The target is a SUKH-3 domain containing protein from Myxococcaceae.

Target sequence: MGKLSEVARARLVSAGWKPGRDVHEQVVVWRDALKAQGGFEIFPAAERVLSEFGGLDIKQGGPGITARRQSFVLDPIVGIRDRDFLRRYEKFLGVELYPIGRTFEDDMLLVVASDGRVFGVTEGVYLIGIGIVDAMDALLVGRMSKFLGGAPGA

Starting binder: MDKEIVELVEKFMETGDPSLVKGFDPEDGIKKLDEVEKANNDPKIMKAVVKLMNQYFQIKDEQEQ

Predicted starting complex, target first:
């Protein structure tokens, strides 16, 4: 089982999450839009993440455990124009990436990799979690992400 | 609200210099920045608070190894 703290679980439930949540009809809409307009091909890890957590909008703030907690939304449309931007990070990381949302205060694009890792991308790439449950916990409790490298050259 | 932390936030907004947090107690800085954030809805102040608070967290991490 992933490391989802009781506090993080409570915040997810408050935002509309429950065990077994499946917004797969919305995922089809997102998949088609991101393919047609963004050039993204959805993969199983992204499909699973968005089916369970897609559409959640978390308002929060204040100090967390090792970082300030940020508001975030799980909405892949926020990254629909970022195909080329993400391609550079795909090369750097050696995996395919799919947008899943963004944070608000530092405007970090949230992406899931084909291997299930979750990254934040801005003027560099940060590992947020080794899987979606780990990443959701980190965002909700305020754990520092791991800097992996600066923006790849254009 | 603490005058020193308000001045720090204002100076950071003017200069962009995160090193302004050095020499302050990180635990105290985090607490006081939280108070500034709670008293404010200005996106520029919130953005500054996020950055400064995370600098204090980084200092704490370095002190603990």
């Amino acid at each position: 089982m992933g490391k989802l703290s009781e506090v993080a679980r409570a915040r997810l439930v408050s935002a509309g999450w429950k065990p077994g949540r499946d917004v797969h009809e919305q995922v089809v809409v997102w998949r088609d839009a991101l393919k047609a307009q963004g050039g993204f091909e959805i993969f199983p890890a992204a499909e699973r993440v968005l089916s369970e957590f897609g559409g959640l909008d978390i308002k929060q703030g204040g100090p967390g455990i090792t970082a300030r907690r940020q508001s975030f939304v799980l909405d892949p449309i926020v990254g629909i124009r970022d195909r080329d931007f993400l391609r550079r990070y795909e090369k750097f990381l050696g995996v395919e990436l799919y947008p899943i949302g963004r944070t608000f205060e530092d405007d970090m694009l949230l992406v899931v990799a084909s291997d299930g890792r979750v990254f934040g991308v801005t003027e560099g790439v940060y590992l947020i979690g080794i899987g979606i449950v780990d990443a959701m916990d980190a965002l909700l409790v305020g754990r520092m992400s791991k800097f992996l490298g600066g923006a790849p050259g254009a | 609200m603490d005058k020193e932390i308000v001045e720090l936030v204002e100076k950071f907004m003017e200069t962009g210099d995160p090193s302004l947090v050095k020499g302050f107690d990180p635990e105290d800085g985090i607490k006081k920045l939280d108070e500034v954030e709670k008293a404010n809805n200005d996106p520029k102040i919130m953005k500054a608070v996020v950055k400064l608070m995370n600098q204090y967290f980084q200092i704490k991490d370095e002190q603990e190894q």

All structures and outcomes here come from comparing computed models of the complex, and none is measured.

## Design 1

The binder receives E37A in helix 3 and F57V in helix 4. The starting design, the first reference, docks too uncertainly to assign contacts to either residue. In terms of predicted binding, the pair is a step backward. The variant also lacks a reliable placement, so contacts cannot explain the loss.

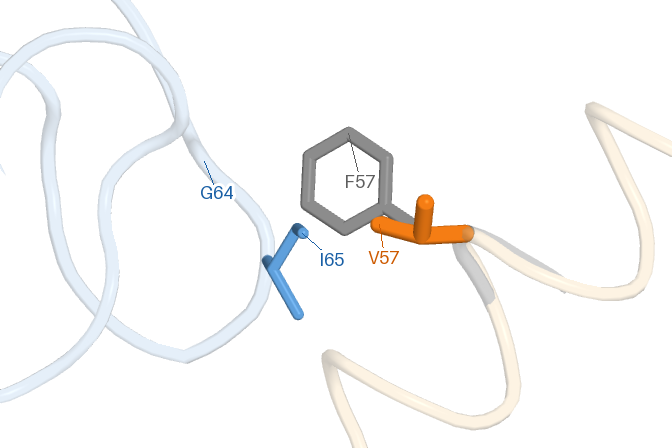
F57V near target G64 and I65, with the old binder overlaid on the new pose (old side chain gray, new orange, target blue). Each close-up shows one of several predicted models, with close polar atoms joined by dashes; a bond that most other predictions lack is treated as absent in the text.

## Design 2

M53F and F57T alter two helix 4 residues whose partners are undefined. For binding to the target, they are predicted to be detrimental. Docking remains uncertain and offers no explanation. The start stays the reference.

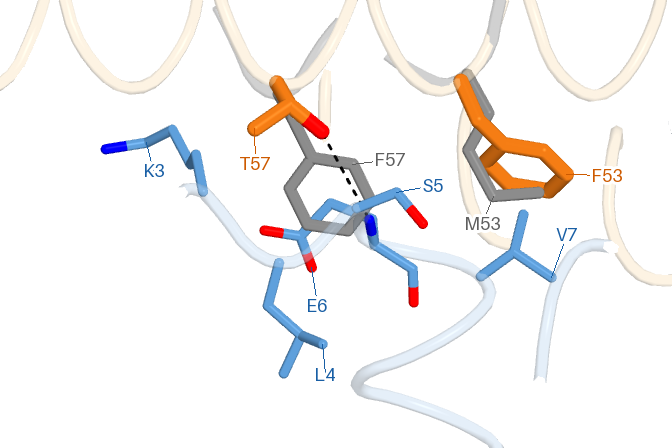
F57T and M53F near target K3 to V7, with the old binder overlaid on the new pose.

## Design 3

V50N and Q55L also fall in helix 4, with no prior contacts to go on. The variant's predicted affinity is far higher, and it becomes the reference. Binder N50 lies against target R68 and E105 and hydrogen-bonds to D106, while L55 makes no consistent contact. Asparagine's amide can both donate and accept hydrogen bonds, so it probably suits this charged patch better than valine, though the substitutions are not tested separately.

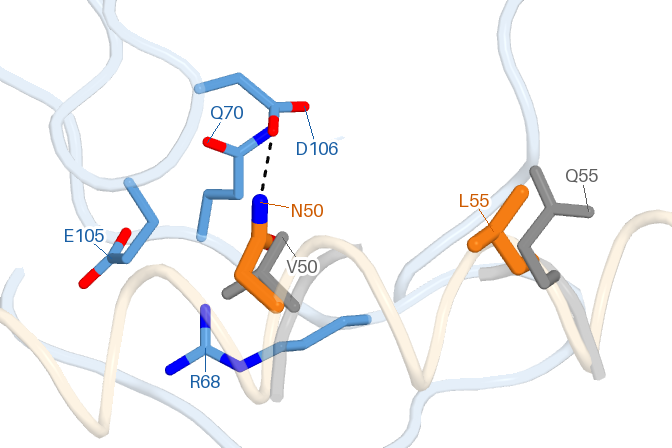
V50N and Q55L, with target R68, Q70, E105 and D106.

## Design 4

M13E in helix 1 and Y56F in helix 4 replace residues with no stable target contact. Computed affinity afterward stands above that of the reference, and both are kept. Neither new side chain engages the target, but binder N50 gains a hydrogen bond to target Q70. A subtle shift in how the helices sit may be responsible.

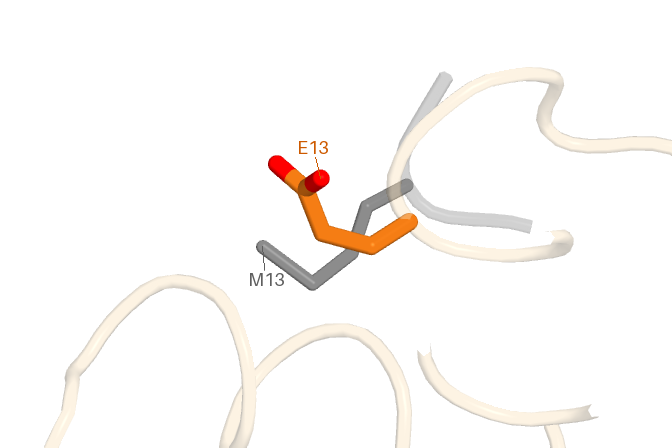
M13E, with no target residue close enough to show.

## Design 5

D34N changes a helix 3 residue resting on target P63, and N54Y a helix 4 residue hydrogen-bonded to the backbone of target R68. Their modelled effect is to weaken binding greatly, and they are dropped. The binder no longer docks reliably. Tyrosine may be too long to reproduce the backbone bond, although D34N could contribute.

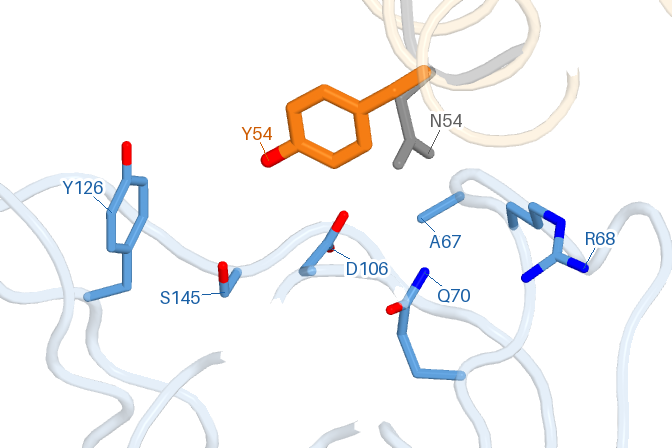
N54Y overlaid on the reference pose, near target A67, R68, Q70 and D106.

## Design 6

M53K and F57Y modify helix 4, where M53 contacts target P63 and R68, and F57 covers target P63, T66 and A67. In this binder, the pair sharply reduces predicted binding and is discarded. No dependable pose remains. Lysine plausibly trades nonpolar packing for a positive charge beside the target's arginine.

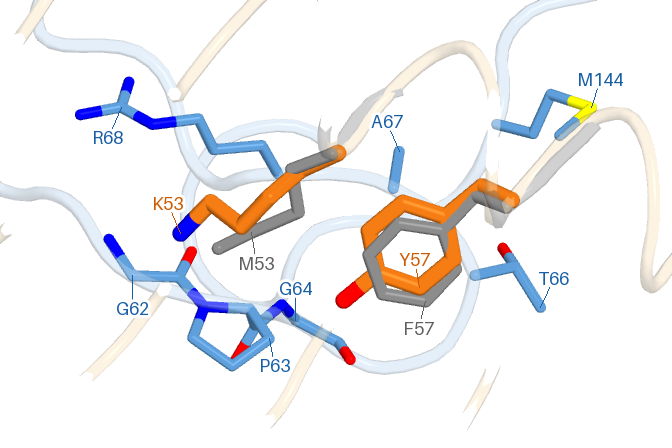
F57Y and M53K overlaid on the reference pose, near target P63, T66, A67 and R68.

## Design 7

N50Y is paired with F57Y. Binder N50 hydrogen-bonds to target R68, Q70, D106 and the E105 backbone, while F57 lies over target P63, T66 and A67. In terms of predicted binding, this is a large step backward, so the reference stands.

Y50 bonds to target Q70 and D106 but no longer to R68 or E105. Y57 bonds to the target's G64 backbone and touches I65, T66 and A67. A bulky ring disrupting the polar network at position 50 is one likely cause.

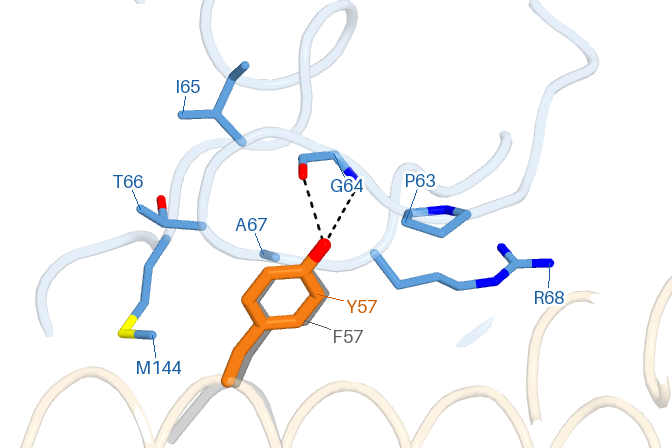
F57Y beside target P63 to R68 and M144.

## Design 8

In helix 4, I45F replaces a residue with no regular target partner, and N50F replaces the amide bonded to target R68, Q70, E105 and D106. For modelled binding, the pair is strongly detrimental and is not kept. F50 touches the same residues but cannot hydrogen-bond through its side chain, which probably explains much of the loss. F45 stays out of the interface, and contact with target M144 passes from binder D61 to Q58.

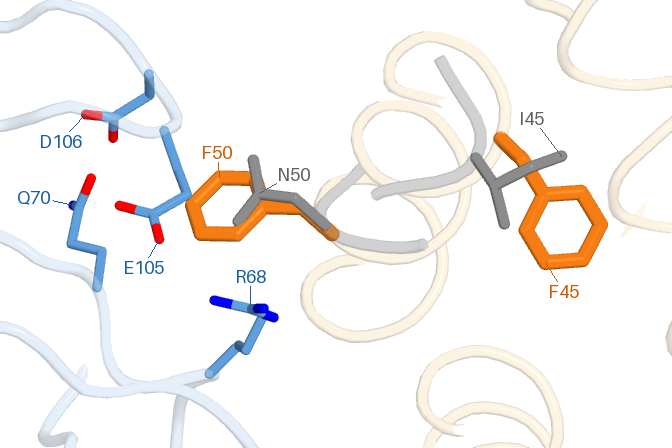
N50F and I45F, with target R68, Q70, E105 and D106.

## Design 9

N41P lies in the loop before helix 4 and Q63R near the binder's end, and neither original residue consistently touches the target. The variant's predicted affinity is higher, making it the reference. The new residues add no lasting contacts, and binder N50 loses its bond to target Q70, so contacts do not explain the gain. Proline might stiffen the loop.

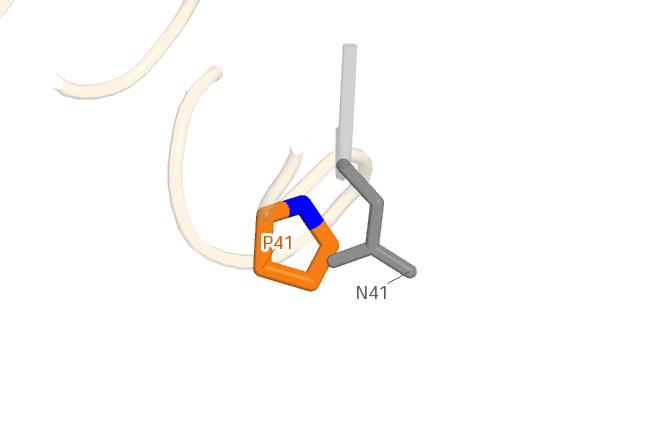
N41P, with no target residue near enough to draw.

## Design 10

E37D, V49A and M53K all affect neighbours of target R68: binder E37 forms a salt bridge with it, V49 grazes it, and M53 lies against it and target P63. Expected affinity afterward stands far below that of the reference, which is retained. Docking becomes uncertain. The shorter aspartate may not reach the arginine, and lysine may repel it, as suspected in design 6.

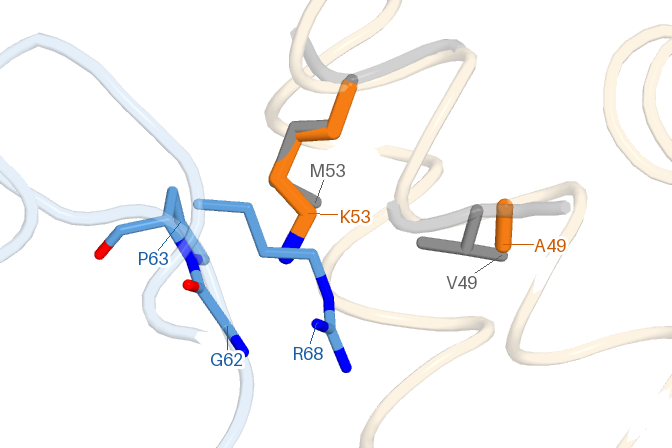
M53K and V49A overlaid on the reference pose, near target G62, P63 and R68.

## Design 11

D42Q, F57Y and D61K come together. Binder loop residue D42 has no steady partner, F57 covers target P63, T66 and A67, and D61 touches target M144. Their computed effect is to strengthen binding, and all three carry forward.

Y57 keeps the T66 and A67 contacts and hydrogen-bonds to the target's G64 backbone. K61 still meets M144, and Q42 remains unengaged. A hydroxyl added to an already packed ring may help, though the accompanying charge changes could too. The losses in designs 6 and 7 now seem more attributable to M53K and N50Y.

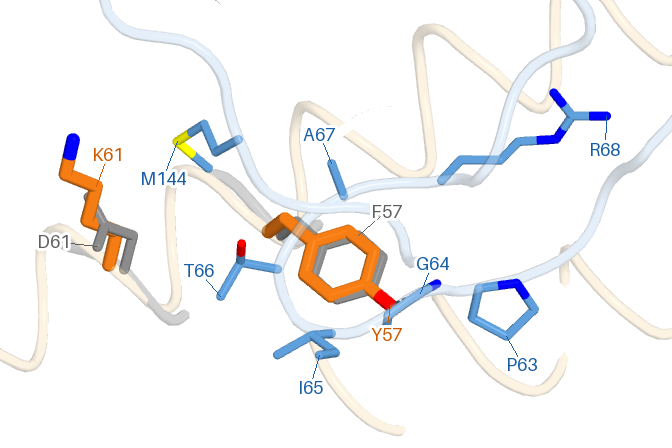
F57Y and D61K, with target G64, T66, A67 and M144.

## Design 12

V49A trims a side chain that brushes target R68, and Y57R replaces the tyrosine engaging target G64, T66 and A67. In this binder, the pair greatly reduces predicted binding and is set aside. The model finds no convincing placement. Flexible, charged arginine is probably a poor substitute for a ring against this loop, although losing valine may also matter.

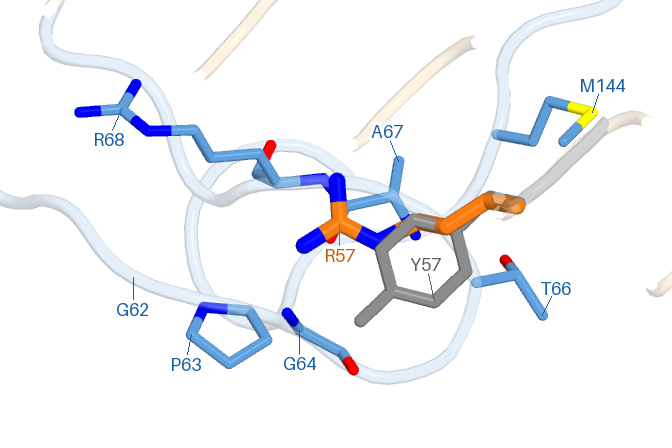
Y57R overlaid on the reference pose, near target G64, T66, A67 and R68.

## Design 13

The substitutions are D34K, E37Y and K47S. Binder D34 touches target P63, E37 pairs with target R68, and K47 lies along target F104 and E105. In terms of modelled binding, this is a major step backward, and the reference holds. No reliable pose survives. Removing the salt bridge while making helix 3 more positive may disfavor the arginine, and serine offers little packing surface.

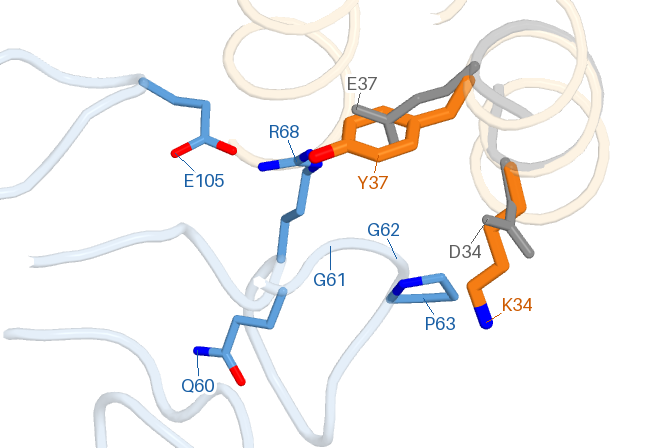
E37Y and D34K overlaid on the reference pose, near target P63, R68 and E105.

## Design 14

P18Y in helix 2 joins P43G and N50Y in helix 4. P18 has no persistent target contact, P43 rests on target F104, and N50 bonds to target R68 and D106. For binding, the set is predicted to be highly detrimental and is dropped.

Y50 bonds to target Q70 and D106 but again loses the R68 bond, and neither Y18 nor G43 engages the target. Binder K47 leaves F104 and gains a salt bridge to target D107, while K61 loses target M144. New contacts from binder M46 to target E105 and Y57 to target P63 do not compensate. Bulk at position 50 and a looser helix start are plausible causes.

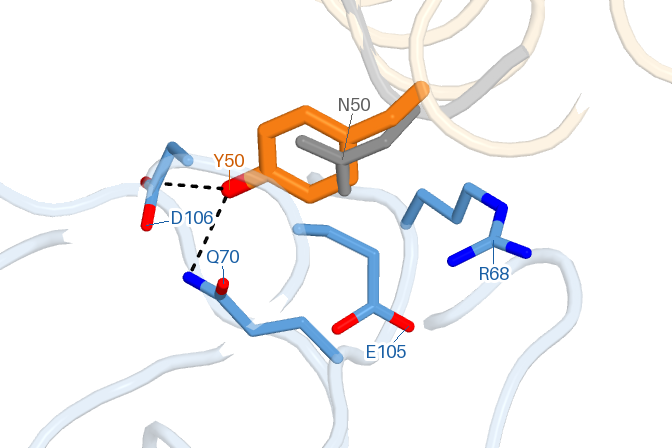
N50Y among target R68, Q70, E105 and D106.

## Design 15

K51R alters the helix 4 salt bridge to target D106, and Y57E replaces the ring beside target G64, T66 and A67. The variant's expected affinity is far lower, leaving the reference unchanged. Its placement is unresolved. Since arginine preserves the charge at position 51, lost aromatic packing at 57 is the likelier cause.

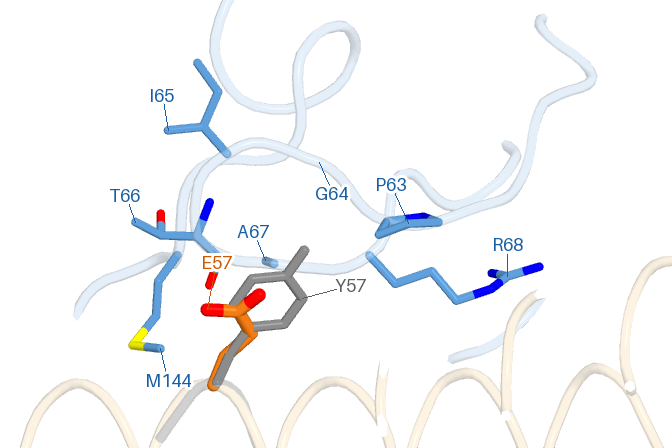
Y57E overlaid on the reference pose, near target P63 to R68 and M144.

## Design 16

D34E lengthens the residue against target P63, and M46K replaces a helix 4 methionine lying on target F104. Predicted affinity afterward stands far below that of the reference, and neither is kept. The binder loses its defined pose. Lysine may cover the phenylalanine less well than methionine, or glutamate may crowd the proline.

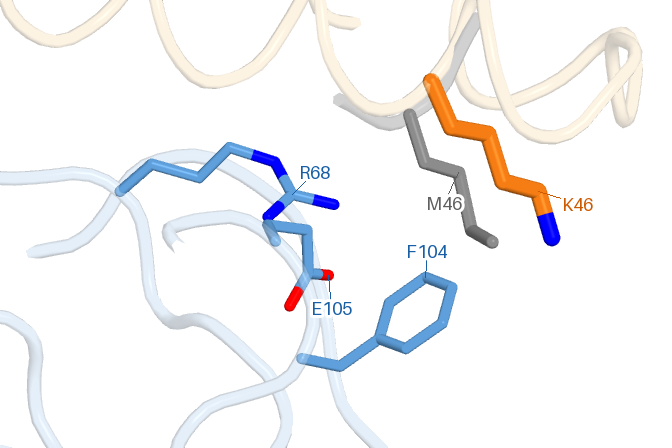
M46K overlaid on the reference pose, near target R68, F104 and E105.

## What the predictions favor

Design 11 is the best overall, with a confidently modelled interface and predicted binding far above the start. It carries M13E, N41P, D42Q, V50N, Q55L, Y56F, F57Y, D61K and Q63R.

Final binder: MDKEIVELVEKFEETGDPSLVKGFDPEDGIKKLDEVEKANPQPKIMKAVNKLMNLFYQIKKEREQ

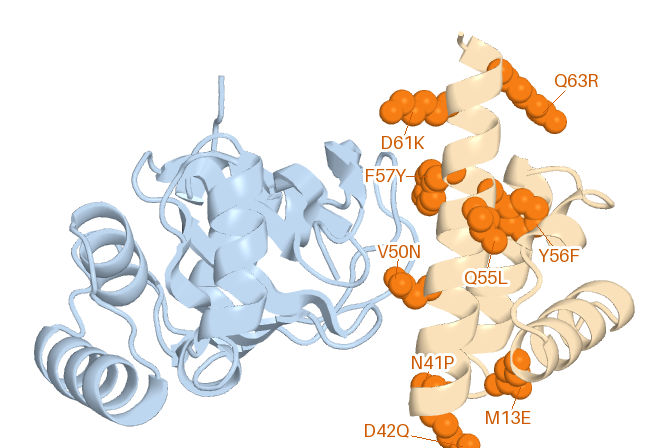
The final complex, with the target pale blue, the binder pale orange and side chains that differ from the start as orange spheres.

The predictions favor helix 4 lying across the target's loops, supported by helix 3. The centre calls for compact polar side chains: binder N50 bonds to target R68 and D106, and N54 to the R68 backbone. Complementary charges flank them, binder E37 pairing with target R68 and binder K51 with target D106.

On either side, the models favor packing. Binder P43, M46 and K47 cover target F104, while binder I30, D34 and M53 meet target P63. Position 57 appears to need an aromatic ring against target T66 and A67, with tyrosine also reaching the G64 backbone, and binder K61 extends the interface to target M144. Substitutions away from the interface can help as well.

The changes to avoid are aromatics at binder position 50, lysine at 46 or 53, charged residues at 57, and replacement of D34, E37 or N54. Each accompanies a large predicted loss, but always alongside other substitutions, so its individual cost remains an inference.